# Fitting a minibinder to the strands of a DUF3617 protein

A tryptophan, with aromatic and aliphatic neighbours, marks the site studied here on a DUF3617 domain-containing protein from Pseudorhodoplanes sp. The site is built mostly of β-strands, and the binder is a 63-residue miniprotein. Every structure and every effect on binding described here comes from computer prediction, and none is measured.

Target sequence: MRSVLRFSLVLLPLIAAYPASAQSLEAGRWRVMTTTLSEAHKPPMVATRCLTAEDVADLGKTFGPQSTTENLECRRTEFSQNSEGMTWRLQCRGQIDVDVSAEFIFSSPVRYSALVKTRATMLDRIVQDNMVSISAERIGECRPD

Starting binder: MKFEDLSLVAYLLINVDGLDKAIFLFRDKKDGSYILAAFVYYNEDGTLDEDDFEDDIEEFLER

A model of the two together, with the target as the first chain:
């Protein structure tokens, strides 16, 4: 007798709730293209990179700045991360000041892009200004070695 | 000019998504002028080795 009520509750809300997270990049073999935007005649560089399951589990670590320095004091001054992207800024201070910033867009589980800016100043003059665009696409599984 | 004619003042090596950036500030031992050398590589293993930059710096200085 009340079996008709059962049909309206079962189907739609639970099945439609598959989460899609653009921040959840797939592990695998990625083709990474970098273009130096500040040097008009420099050709793009293309390489492959293996992102492991460990790498994609922590995008903040994987795409965060990894730096080594001498006679500069560096600190990360800005950091934001969500499912759509990540931004950070690294400020290094000393006899030369270096600011590095990155903006990542995680457009899908198999595609991301980034813009990386580097500015060095000395005595309040810009002595280096560089901008690099990164475009990446997953192309398969990592090769066994 | 040779790498031995330079005093290292400061450097920054940074890796972003396998993109290696190196910025070196040198001072010429002979006249005290500052020389900035900047390099960008893409490295599949993502490792930076300070010793690898000496040859690149000497090549940069010959230009």

At the start, the binder's first strand pairs with the target's Gln66 to Glu70 stretch, and binder Val16 rests on the tryptophan, target Trp88. The binder's second and third strands cover the neighbouring surface. Each round makes one or more substitutions in the parent, the best design so far, and is compared with it.

## Round 1: L13P

What happens when proline replaces Leu13 in the binder's first strand?

Prediction: The variant is expected to be a much weaker binder, and the parent stays.

Leu13 forms a backbone hydrogen bond with target Thr68, whereas the proline variant cannot be placed on the target with confidence. Proline has no amide hydrogen to donate and fits poorly within a β-strand, so it probably breaks the pairing between the chains.

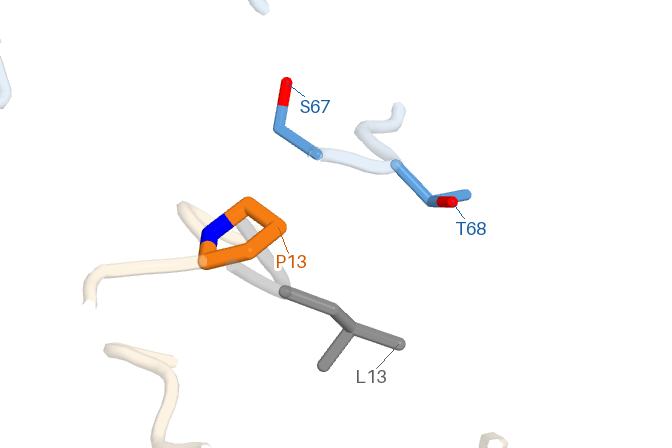
L13P near target Ser67 and Thr68, with the variant overlaid on the parent's pose, the old side chain in gray, the new one in orange and target residues in blue. Each close-up shows one of several predicted models, with close polar atoms joined by dashes; a bond that most other predictions lack is treated as absent in the text.

## Round 2: E44Y

How does the binder respond to E44Y, in the loop after its third strand?

Prediction: It is expected to bind about as well as the parent, which is kept.

Glu44 only grazes target Thr48, while tyrosine lies against target Ala47 and Arg49. The ring finds more surface, but contact at this margin apparently adds little.

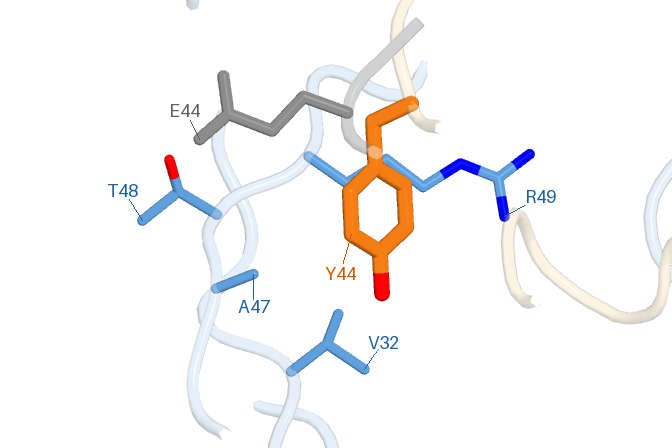
E44Y with target Val32, Ala47, Thr48 and Arg49.

## Round 3: I14K, K21G, Y42S

What follows from changing each binder strand, with I14K in the first, K21G in the second and Y42S in the third?

Prediction: A far weaker binder is expected, so none is kept.

In the parent, Ile14 sits against target Pro65, Ser67 and Val100, Lys21 hydrogen-bonds to target Thr118 and Asn130, and Tyr42 leans on target Ala47. The variant has no reliable docked position. A charge in a largely nonpolar spot, a flexible glycine in a strand and a lost ring could each hurt, but their shares cannot be separated.

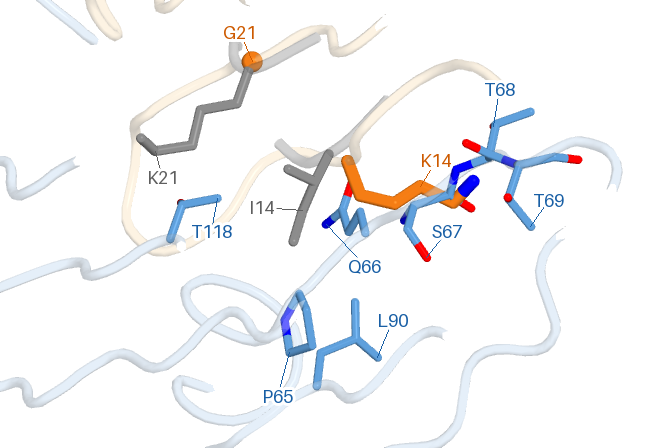
I14K and K21G overlaid on the parent's pose, near target Pro65, Ser67, Leu90 and Thr118.

## Round 4: V40Q

What does glutamine do in place of Val40 in the binder's third strand?

Prediction: This design is expected to be a stronger binder, and it becomes the parent.

Valine merely brushes target Lys42. Glutamine reaches farther and hydrogen-bonds to target Thr36 and Asn130, while binder Lys21 trades its hydrogen bond to target Thr118 for packing. An amide can both donate and accept hydrogen bonds, which likely suits this polar patch.

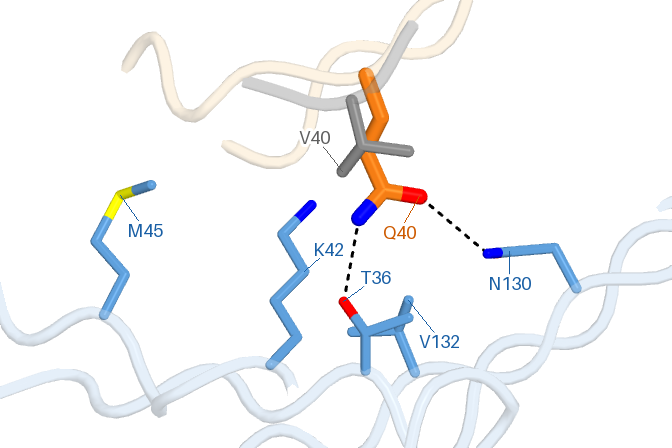
V40Q with target Thr36, Lys42 and Asn130.

## Round 5: Q40E

And if that third-strand glutamine becomes glutamate, through Q40E?

Prediction: The result is expected to be a weaker binder, so Gln40 stays.

Glutamate keeps the hydrogen bond to target Asn130, loses the one to Thr36 and forms a salt bridge with target Lys42. A carboxylate is costlier than an amide to pull out of water, and the salt bridge may not repay that cost.

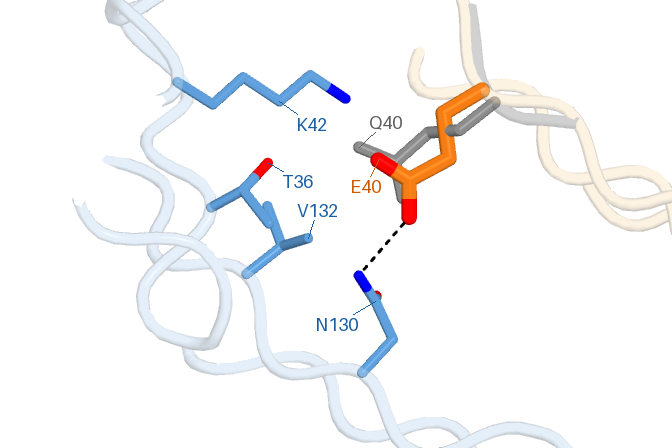
Q40E with target Thr36, Lys42 and Asn130.

## Round 6: I14V

What is the effect of shortening first-strand Ile14 to valine?

Prediction: Essentially no change in binding is expected, and the parent stays.

Valine still touches target Pro65 and Ser67 but no longer reaches Val100, while binder Val16 picks up target Val116. Both isoleucine and valine are nonpolar, β-branched and at home in strands, which may explain the tolerance.

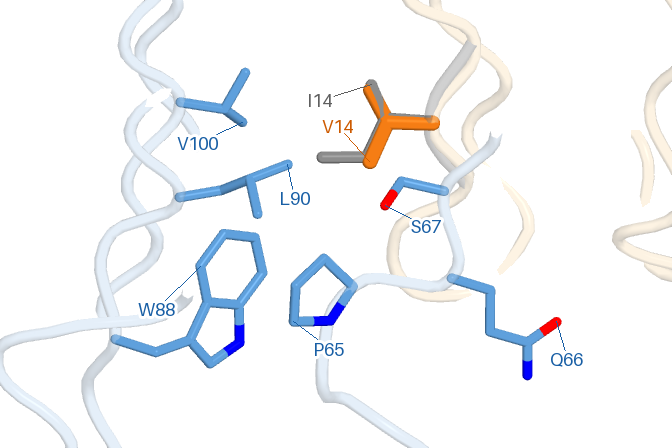
I14V with target Pro65, Ser67 and Val100.

## Round 7: L8A, Q40E

How does the third-strand substitution Q40E fare alongside L8A in the binder's first strand?

Prediction: The pair is expected to give a weaker binder and is dropped.

Leu8 scarcely meets target Glu70, and alanine has no lasting contact. Binder Leu36 gains target Ile96, and binder Val9 loses target Gln95. This time Glu40 holds both hydrogen bonds, to target Thr36 and Asn130. With round 5, this suggests that the charge matters more than a missing bond, although L8A may contribute.

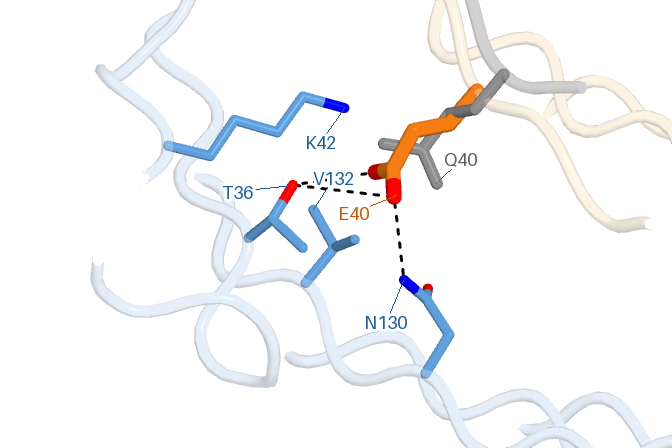
Q40E in the double variant, with target Thr36, Lys42 and Asn130.

## Round 8: I14V, L48M

What if first-strand I14V is joined by L48M, in the loop before the binder's helix?

Prediction: Binding is expected to be about the same, so the parent is retained.

Val14 now touches only target Ser67, and binder Val16 again gains target Val116. Leu48 rests on target Ser67, and the more flexible methionine adds Gln66. These conservative substitutions seem to redistribute packing without improving it.

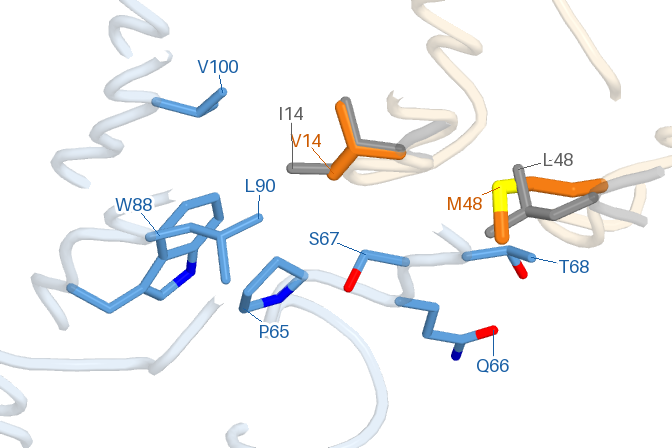
I14V and L48M with target Pro65, Gln66, Ser67 and Val100.

## Round 9: L13S, L19I, A38H

What comes of L13S, L19I and A38H, in the binder's first, second and third strands?

Prediction: A weaker binder is expected, and the parent remains.

Ser13 preserves the backbone bond to target Thr68. Position 19 shifts from target Val132 to Thr34 and Ile134, and His38 presses on target Gln128, which alanine hardly reaches. Other contacts shuffle, with binder Ala10 losing target Asn71 and binder Lys21 losing target Thr118. The contacts offer no clear explanation, though serine may support the strand less well than leucine.

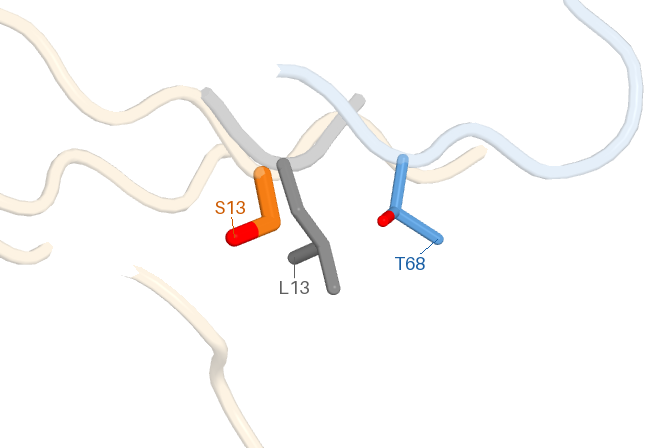
L13S beside target Thr68.

## Round 10: L19V, K21Q, L36V

How does the design fare with L19V and K21Q in its second strand and L36V in its third?

Prediction: It is expected to be a stronger binder, and all three pass into the new parent.

Val19 keeps leucine's contact with target Val132 and adds Ile134. Where Lys21 packs on target Thr118 and hydrogen-bonds to Asn130, Gln21 hydrogen-bonds to both. Val36 keeps target Val127 and adds Ile96. Binder Val16 and Asp17 also gain target Val116 and Ile134, respectively. Compact side chains and a neutral amide may let the sheets fit more closely, but the credit belongs to the set.

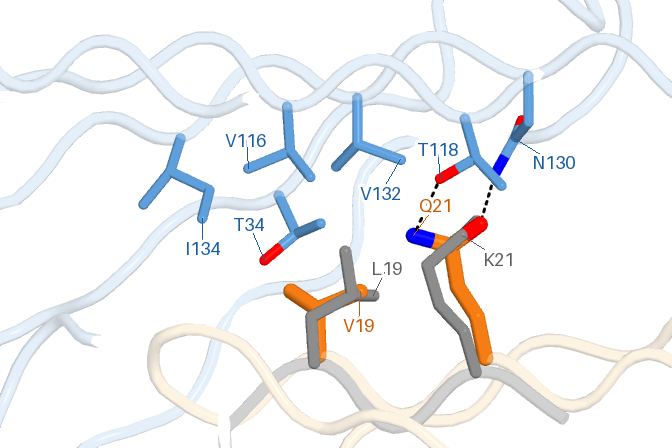
K21Q and L19V with target Thr118, Asn130, Val132 and Ile134.

## Round 11: L13Y, D17Q

What happens with L13Y in the binder's first strand and D17Q in the loop that follows?

Prediction: This variant is expected to be a weaker binder and is set aside.

Tyr13 keeps the backbone bond to target Thr68 and also packs against it. Gln17 preserves aspartate's contacts with target Phe63, Phe104 and Tyr112 and bonds to the backbone of target Thr62, but loses Ile134 and the salt bridge to Arg49. Binder Val19 also loses target Val132. The missing charge pair is a plausible cause, though D17Q is not tested alone.

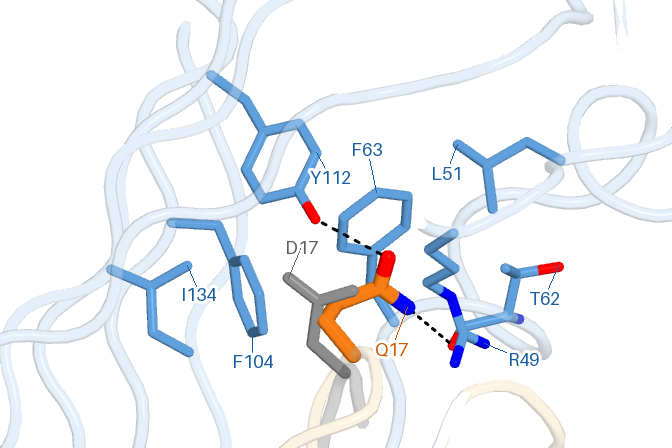
D17Q with target Arg49, Thr62, Phe63, Phe104 and Tyr112.

## Round 12: E44Q, G46D

What does moving a negative charge along a binder loop, through E44Q and G46D, do?

Prediction: No real difference in binding is expected, and the parent stays.

In this parent, Glu44 lies against target Arg49 and Gly46 skims target Gln66. Neither replacement holds a contact. As in round 2, this part of the loop appears to contribute little.

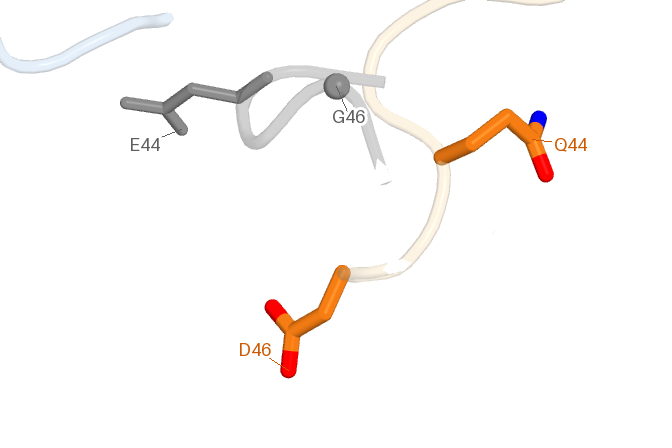
E44Q and G46D, with the parent overlaid on the new pose and no target residue near enough to show.

## Round 13: L13S, V16M, A38S

What results from L13S and V16M in the binder's first strand, with A38S in its third?

Prediction: The expected outcome is a much weaker binder, so all three are discarded.

Ser13 keeps its backbone bond, and Ser38 hydrogen-bonds to target Gln128 where alanine packs. Met16 retains valine's contacts with target Trp88 and Val116 but loses Phe104. Nearby, binder Ile14 moves from target Ser67 to Leu90, and binder Asp17 loses target Ile134. The longer methionine may unsettle this pocket, although L13S, also present in round 9, could share the blame.

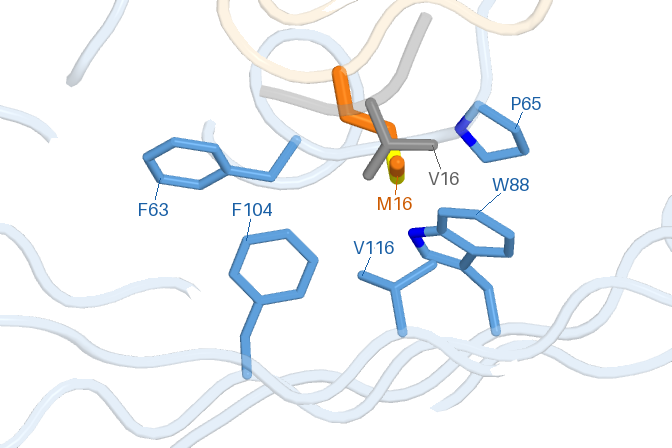
V16M with target Trp88, Phe104 and Val116.

## Round 14: Y11H, L25I

How do Y11H in the binder's first strand and L25I in its second affect binding?

Prediction: Together they are expected to make a weaker binder, and neither is kept.

His11 maintains the backbone bonds to target Thr69 and Glu70 but loses tyrosine's packing on Thr68 and Thr69. Ile25 keeps target Ile96 while giving up leucine's contacts with Gln95 and Met122. Binder Ile23 and Val36 also lose target Val98 and Ile96, respectively. Thinner packing probably accounts for the decline, whichever substitution matters more.

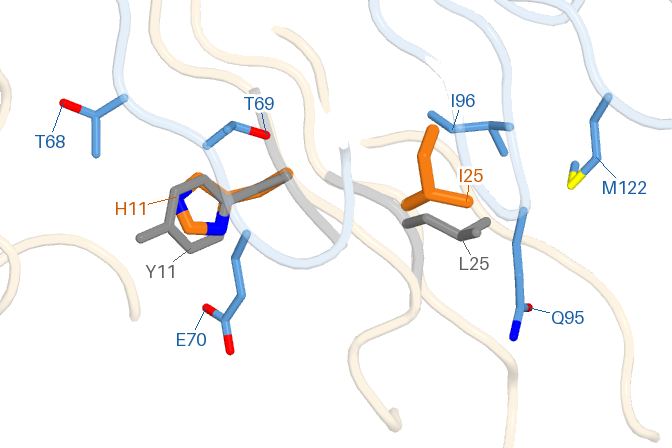
Y11H and L25I with target Thr68, Thr69, Glu70, Gln95, Ile96 and Met122.

## Round 15: Y41K, F53Y

What about Y41K in the binder's third strand and F53Y in its helix?

Prediction: A stronger binder is expected, and both substitutions enter the parent.

Neither position has a persistent target contact, before or after. Elsewhere, binder Leu48 settles on target Ser67 and Thr68, binder Asp17 loses target Ile134, and binder Glu50 no longer lies near the like-charged target Glu70. The gain may come indirectly from the binder's fold or charge, as direct contacts do not explain it.

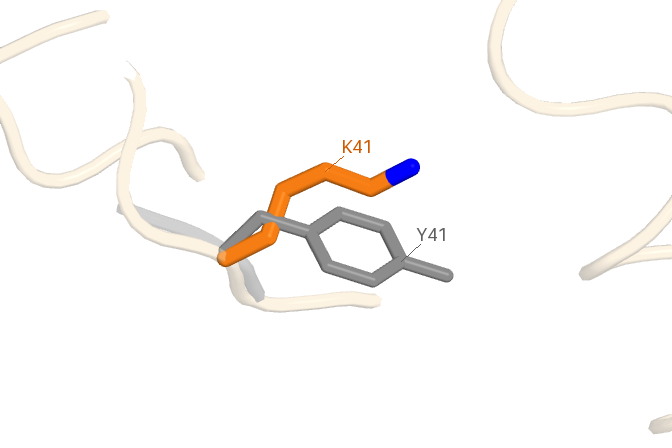
Y41K, with no target residue near enough to show.

## Round 16: A10Y, Y11H, L48Y

What happens when A10Y and Y11H in the binder's first strand accompany L48Y in the loop before its helix?

Prediction: The variant is expected to be a far weaker binder, and the parent stands.

Ala10 fits against target Asn71 and Leu72, but tyrosine only skims Leu72 and the Arg93 to Ile96 stretch. His11 loses its backbone bonds, and Tyr48 hardly meets target Thr68. Binder Val9 loses its bond to target Asn71, and binder Leu13 switches its backbone bond from target Thr68 to Thr69. The added bulk may push the strand out of alignment, though no substitution is isolated.

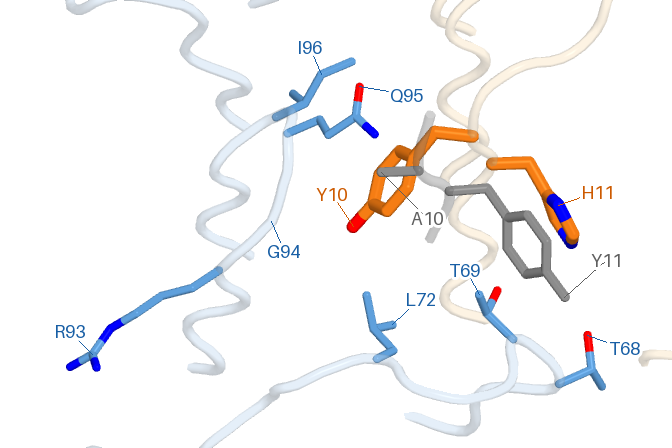
A10Y and Y11H with target Thr68, Thr69, Leu72 and Arg93 to Ile96.

## The resulting design

The best design is the one from round 15, carrying L19V, K21Q, L36V, V40Q, Y41K and F53Y. Its modelled interface is confident, and it is expected to be a much stronger binder than the starting design.

Final binder: MKFEDLSLVAYLLINVDGVDQAIFLFRDKKDGSYIVAAFQKYNEDGTLDEDDYEDDIEEFLER

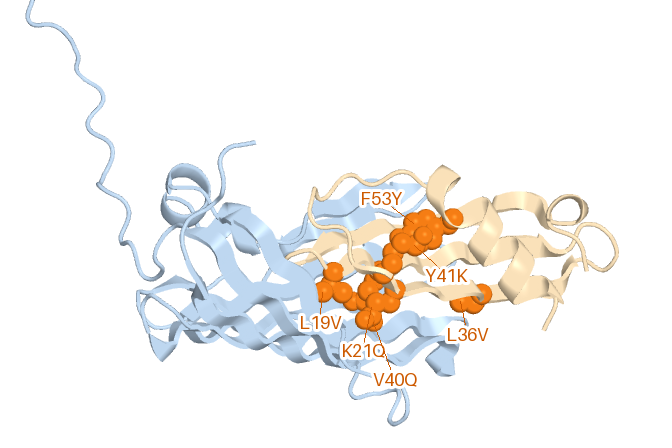
The final complex, with the target in pale blue, the binder in pale orange and side chains that differ from the start as orange spheres.

## What this target wants

The predictions favor an unbroken strand from binder Val9 to Asn15, hydrogen-bonded through its backbone along target Gln66 to Asn71. The preferred designs have a small Ala10, a broad Tyr11, leucine at 13 and a nonpolar, β-branched residue at 14. Beyond these, binder Val16 sits against target Trp88 and Phe104, and binder Asp17 pairs with target Arg49.

On the other strands, they favor neutral amides at binder positions 21 and 40, facing target Thr118, Asn130 and Thr36. Valines at binder positions 19 and 36 and leucine at 25 cover nonpolar patches around target Ile134, Val127, Ile96 and Met122. Binder positions 44 and 46 appear tolerant, while Lys41 and Tyr53 seem to help indirectly as a pair.

The clearest predicted liabilities are proline at binder position 13 and glutamate at 40. With less certainty, since these appear only in combinations, the predictions also discourage bulk at 10 or 16, histidine at 11, serine at 13, lysine at 14 and loss of the charge at 17.